The target was a phosphotyrosine protein phosphatase I domain-containing protein from Pseudomonadota.

Target sequence: MSPVPNVLFVSVENALRSQLAEACLRHVSKGRFNAFSCGMPGRVAPTVSPVALEVLHRAGMPIARLSPKSWDLFRVSGPTRMDFVISLDAETASEHPAWASQPELALWSYPPLLWTLTPITNRERRAEQVLLSLQRRIELLVSLHAKVKHRSELRSDLRDLAYM

Starting minibinder: MKIDYSLLTPEEQEVLSKQSPNFIQKLIEIFIEQNPDVKKLIGPESYSRDFLRKFIAIFFDFPFLDQ

Structure prediction before any mutation:
């Protein structure tokens, strides 16, 4: 029986997109995955976006354990090894550190929501669209995991999911 | 069983072309498991056009379905 995979979602600020992904995987997987998220040192937001919290609340996804944190927590040796690291934008995919655990890497592109290009009245709608897209990929990941004998089979599936 | 791409429009072919064949086969298996009634759209040697179009619509959020 394979151990439960540890998945790390990365976005620049760790305020919105990667928090949505962490909460969604934790909720949808029902213990089949452990979910984490982080952002770039010096760019990490002070709090989780209120828009993310509202969208997750309306989706019924728990928010109690969400906090912005630096990817430095995941590049050092420790008891928790990441099996997969999924960057949610090109910047974090290209600029991430060498991870201590040598996880499998994927890019699921969700460009940052640029508030100067998104009217205030549409911000929750845009975040909800991101959550629905993440949820679709995450539900497929969970279904694909149920079909594999070895975790290495998920490596290519994570990359194929990016093109959906 | 292989996908007959001639049954698909160029846009539908492009959607599937970005994926590995093994991944597409796994998705078809998941599609059938989640939608057992689609089995009747599978012929003895091939997936029907209706099967493939439903599969694409569900899993790939095909943009021309909203138009």

All structures and outcomes below were computed rather than measured, so they are plausible but untested predictions.

## Variant 1: L27I/I58K

In the binder, L27 on helix 2 lay against target L140 and M164, while I58 on helix 4 had no steady partner. L27I/I58K ranked better than the start and became the current lead. I27 kept target L140, K58 grazed target R136, and binder Q34 gained a hydrogen bond to target S143. Either change could have been responsible.

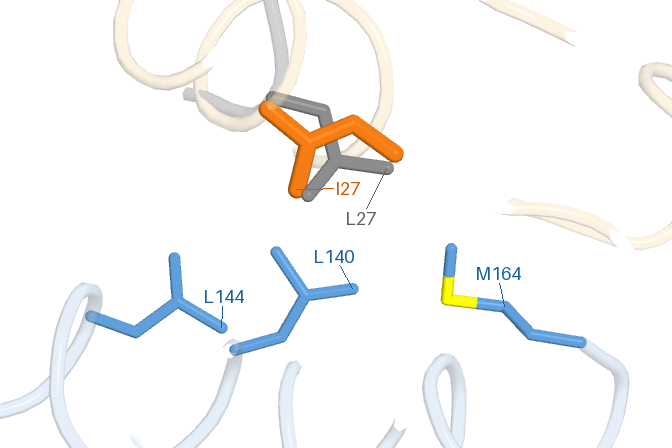
L27I with target L140, L144 and M164, showing the old side chain in gray, the new in orange and target residues in blue. These views use one predicted model apiece and draw its polar contacts as dashes; the text counts only contacts that most of the models share.

## Variant 2: Q19M

The binder's loop residue Q19 touched target D160 and hydrogen-bonded to the backbone of Y163. Q19M ranked better and was carried forward. Methionine rested against both target residues, and binder V15 and F59 gained contact with target Y163 and M164, respectively. Nonpolar packing probably outweighed the hydrogen bonds lost here and at binder S20.

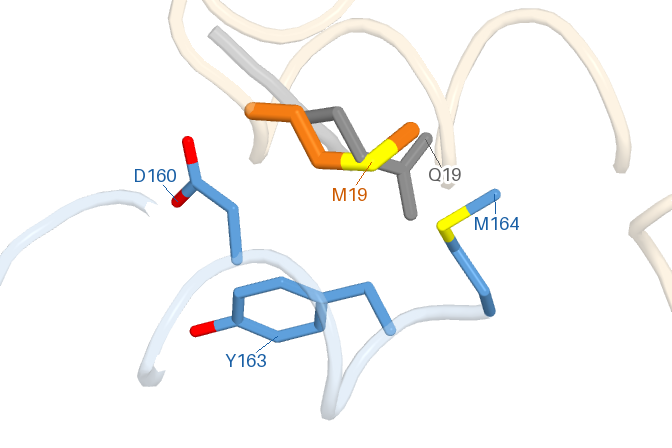
Q19M beside target D160, Y163 and M164.

## Variant 3: K18E

K18E reversed the charge of a helix 1 residue that leaned on target Y163. The ranking was essentially unchanged, and the current lead stayed. Glutamate touched the same tyrosine, suggesting that this contact depended little on charge.

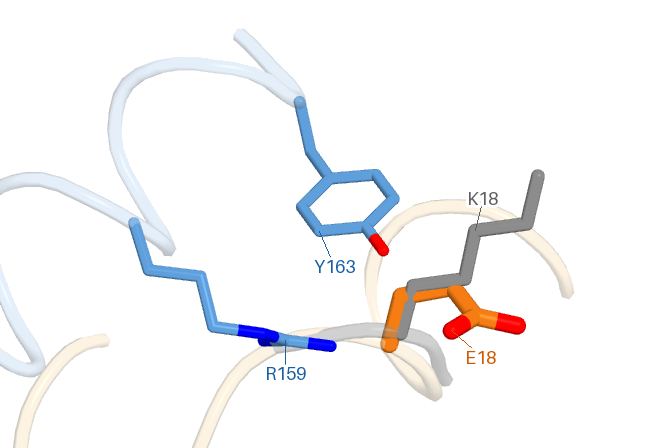
K18E near target R159 and Y163.

## Variant 4: I30R/F60I

Binder I30, on helix 2, sat against target S143, L144 and K147, and the binder's loop residue F60 touched target M164. I30R/F60I ranked far worse. I60 still reached M164, but R30 held only S143, now with a hydrogen bond. A long, charged side chain may have suited this partly nonpolar patch poorly, though losing the F60 ring could also have mattered.

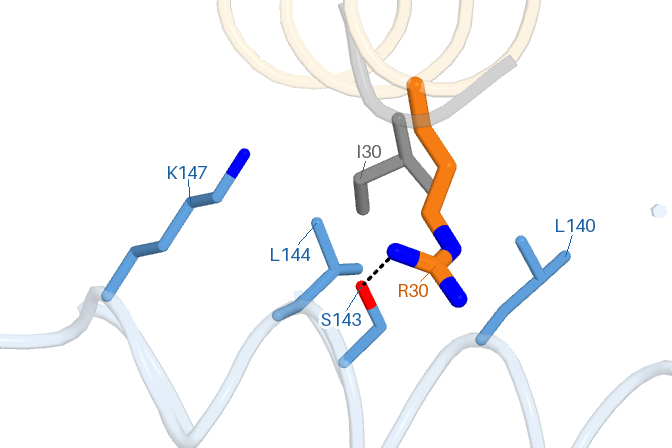
I30R among target L140, S143, L144 and K147.

## Variant 5: S20T/F23Y

The backbone of binder loop residue S20 hydrogen-bonded to target D160, while F23 on helix 2 nestled among target D157, D160, L161 and M164. With S20T/F23Y, the design ranked worse. Those contacts survived, T20 added a hydrogen bond to D160, and Y23 also reached target L144. The contacts did not explain the decline, although burying tyrosine's hydroxyl may have been costly.

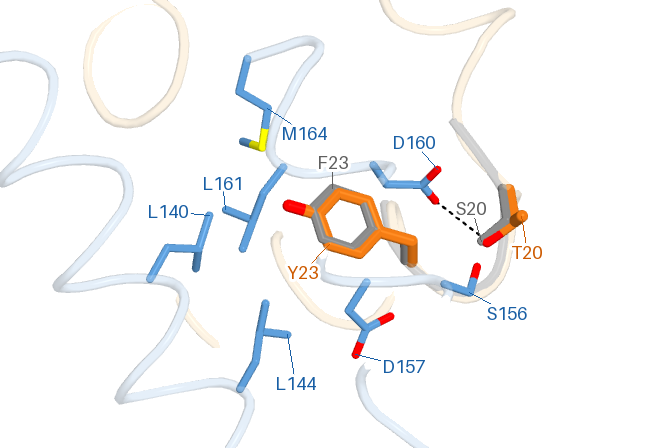
S20T/F23Y with target residues including L144, D157, D160, L161 and M164.

## Variant 6: F23Y/I30V

F23Y/I30V altered the ring lying against target D157, D160, L161 and M164, and shortened the isoleucine beside target S143, L144 and K147. This pair ranked worse than the current lead. Y23 again reached L144, but V30 traded it for target L140, and binder K26 lost it too. Tyrosine was a plausible shared cause with the previous variant, but was never tested alone.

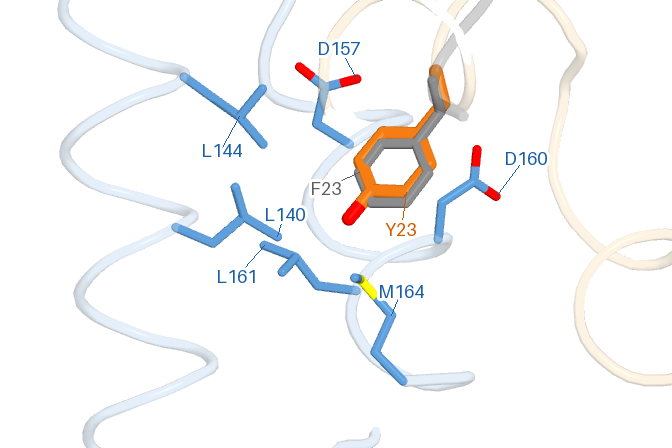
F23Y among target L140, L144, D157, D160, L161 and M164.

## Variant 7: S20P/I27Q

In the current lead, S20 bonded through its backbone to target D160, and I27 contacted target L140, L144 and M164. S20P/I27Q ranked far worse. The binder could not be placed reliably, leaving its new contacts unknown. Proline lacks a backbone amide hydrogen to donate, and glutamine would bring a polar group into a hydrophobic patch, so either might have disrupted the interface.

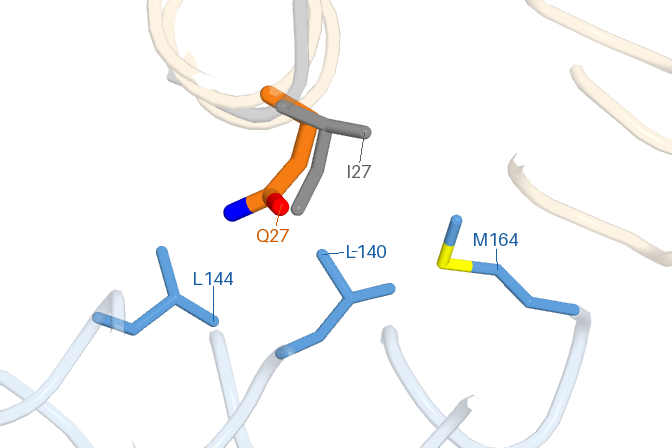
I27Q, with the variant overlaid on the earlier design's pose, beside target L140, L144 and M164.

## Variant 8: I30V/F60Y

I30V/F60Y trimmed the side chain facing target S143, L144 and K147 and added a hydroxyl to the ring on target M164. It ranked far worse, modest as the changes looked. V30 retained only S143, and although Y60 stayed on M164, binder I27 lost that contact. Looser packing along helix 2 was a likely contributor.

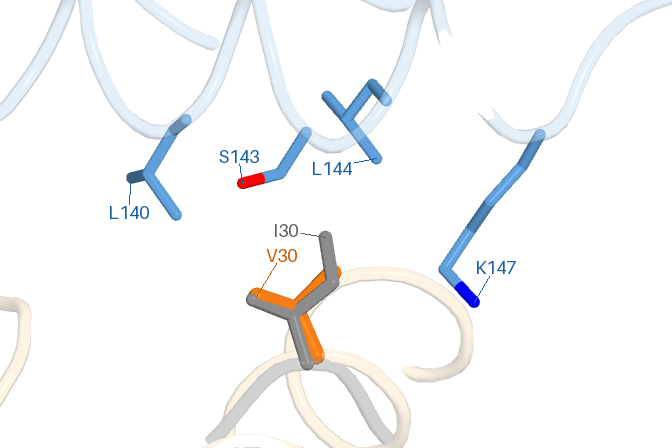
I30V facing target L140, S143, L144 and K147.

## Variant 9: I30A/F60T

I30A/F60T shrank the same binder residues, the partners of target S143, L144, K147 and M164. The result ranked far worse. A30 only brushed target L140, and T60 scarcely reached target R136 and M164. Binder D61 gained a salt bridge to target R137 and a backbone hydrogen bond to M164, but these apparently could not replace the lost nonpolar packing.

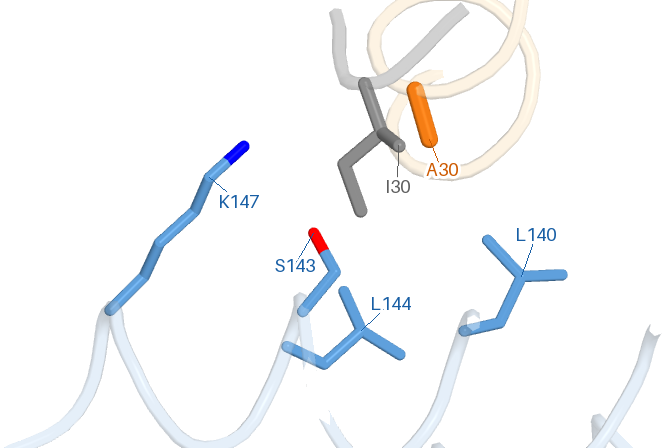
I30A near target L140, S143, L144 and K147.

## Variant 10: I30Y/F59D

Binder F59, on helix 4, covered target L140 and M164, while I30 met target S143, L144 and K147. I30Y/F59D ranked worse. Y30 touched L140 and S143 but gave up L144 and K147, and D59 found no lasting partner. Binder K58 also came close to the like-charged target R137. Lost packing and repulsion may both have contributed.

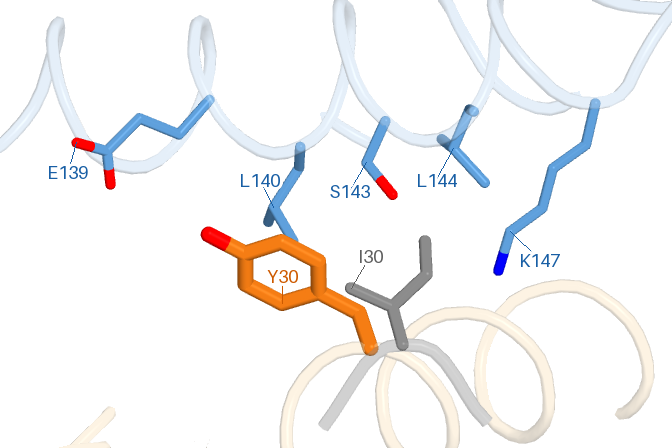
I30Y beside target E139, L140, S143, L144 and K147.

## Variant 11: S20H/F59Q

S20H/F59Q replaced the serine whose backbone bonded to target D160 and the ring on target L140 and M164. It ranked about level with the current lead and was not adopted. H20 kept the backbone bond and added another hydrogen bond to D160, while Q59 only skimmed the target. Binder D61 gained hydrogen bonds to target S133 and M164. Either the F59 ring was dispensable or the polar gains offset its loss.

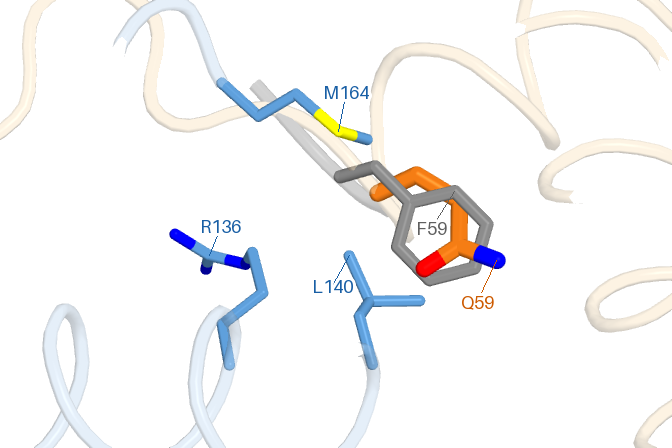
F59Q near target R136, L140 and M164.

## Variant 12: S20N/F23K

Binder S20 and F23 both engaged target D160, with the ring also touching target D157, L161 and M164. After S20N/F23K, the design ranked far worse. K23 formed salt bridges with both aspartates and a hydrogen bond to target S156, but left L161 and M164, and N20 made no steady contact. Charge pairing seemed a poor substitute for the ring's packing and the loop's backbone bond.

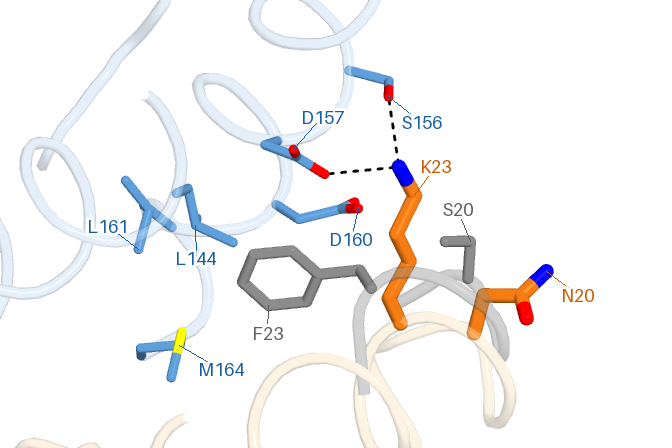
S20N/F23K with target L144, S156, D157, D160, L161 and M164.

## Variant 13: M19K/I30W

M19K/I30W put a charge where methionine had touched target D160 and Y163, and a large ring where isoleucine had met target S143, L144 and K147. This variant ranked far worse. No dependable binding arrangement emerged, so the cause remained uncertain. Tryptophan may have been too bulky, or lysine a poorer partner for Y163.

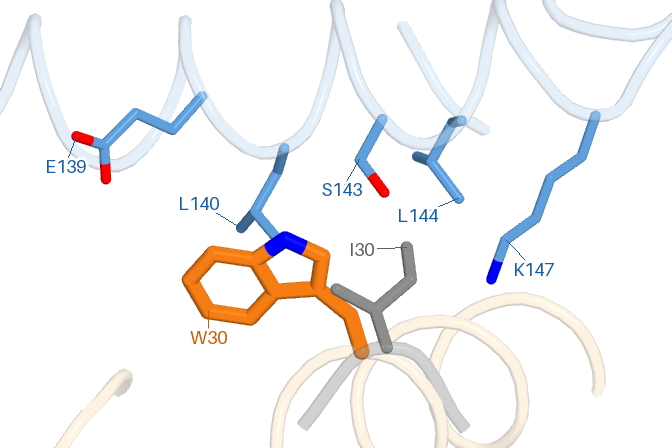
I30W with target E139, L140, S143, L144 and K147.

## Variant 14: E33G/F59L

Binder E33, on helix 2, formed a salt bridge with target K147, and F59 rested on target L140 and M164. E33G/F59L made little difference to the ranking, so the current lead stood. G33 lost the bridge, but binder E29 took it over, and L59 kept L140. The nearby glutamate probably cushioned the loss.

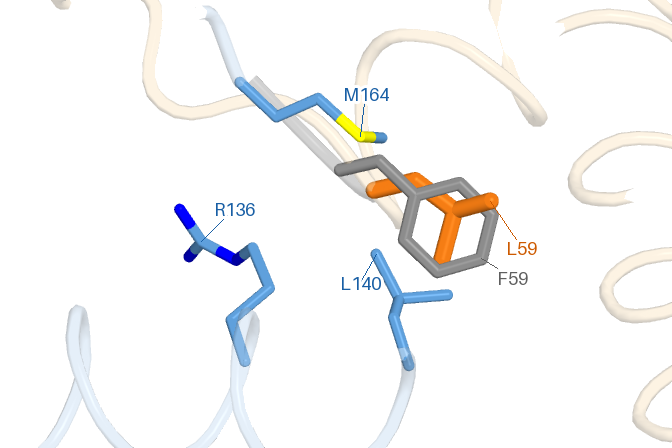
F59L beside target R136, L140 and M164.

## Variant 15: I30M/K58F

I30M/K58F exchanged the isoleucine against target S143, L144 and K147 and the lysine that grazed target R136. The pair ranked far worse. M30 kept those partners and added target L140, while F58 still only grazed R136, so the contacts offered no explanation. Methionine's flexibility or an exposed phenylalanine might have been the cost.

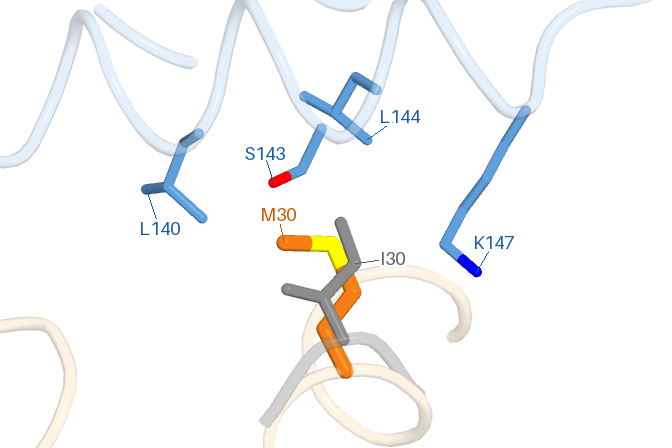
I30M among target L140, S143, L144 and K147.

## Variant 16: I30Y/D61E

The binder's loop residue D61 lightly touched target R136 and M164, while I30 sat on target S143, L144 and K147. I30Y/D61E ranked worse. E61 made a salt bridge to R136 and hydrogen bonds to target S133 and the M164 backbone. However, Y30 again lost L144 and K147, and binder K26 slipped off L144, which probably outweighed those gains.

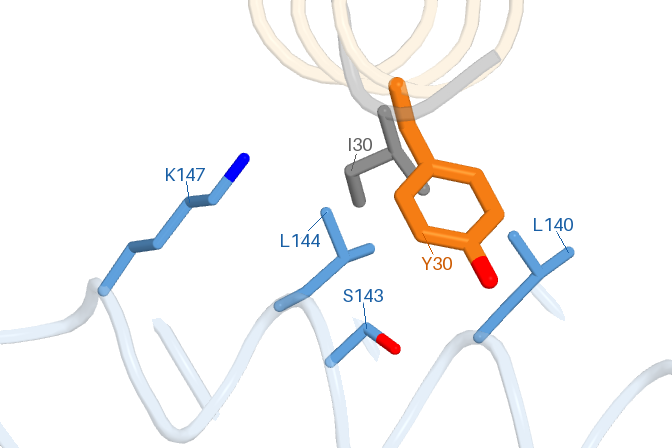
I30Y facing target L140, S143, L144 and K147.

## Variant 17: Q34E/F59N

In the current lead, Q34 on helix 2 only brushed target S143, and F59 lay on target L140 and M164. Q34E/F59N ranked better, and both changes were kept. E34 formed a salt bridge with target R136, and N59 hydrogen-bonded to that arginine while retaining M164. Binder D61 also bonded to target S133. Engaging R136 probably helped, despite the like charge of binder K58 nearby, but neither change was isolated.

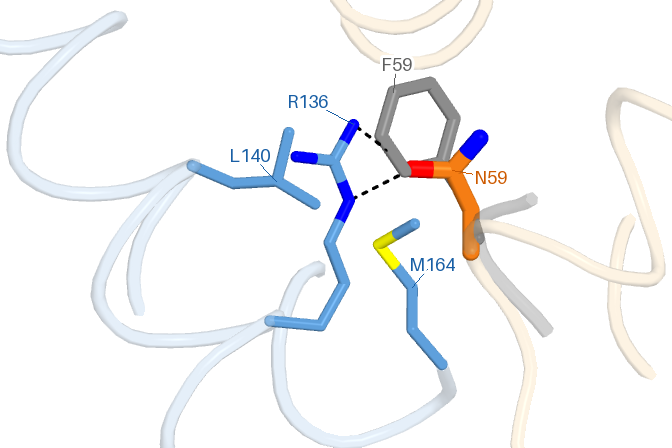
F59N with target R136, L140 and M164.

## What the target wants

Variant 17 was the best design overall. It carried Q19M/L27I/Q34E/I58K/F59N and ranked far better than the start.

Final sequence: MKIDYSLLTPEEQEVLSKMSPNFIQKIIEIFIEENPDVKKLIGPESYSRDFLRKFIAKNFDFPFLDQ

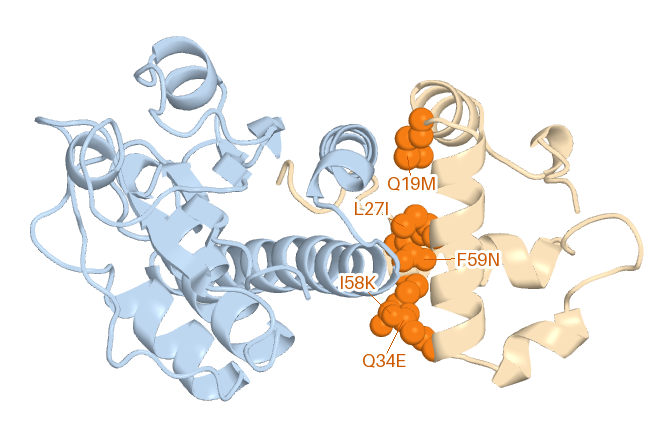
The final complex, with the target in pale blue, the binder in pale orange and side chains that differ from the start as orange spheres.

The predictions favored a hydrophobic face on binder helix 2, with phenylalanine at 23 and isoleucines at 27 and 30 covering target L140, L144, L161 and M164. Beside it, they favored methionine at binder position 19 against target Y163, a backbone at 20 able to bond to target D160, and phenylalanine at 60 on M164.

Around that core, they favored polar partners for the target's basic residues: glutamate at binder position 34 together with asparagine at 59 for R136, and a glutamate within reach of K147. Binder positions 18, 33 and 59 tolerated some substitution.

The predictions argued against polar or charged replacements at binder positions 23 and 27, smaller, bulkier or more flexible side chains at 30, and replacing F60. Those changes always came in pairs, so their individual costs remained uncertain. Extra hydrogen bonds and salt bridges did not rescue variants that disturbed the hydrophobic core.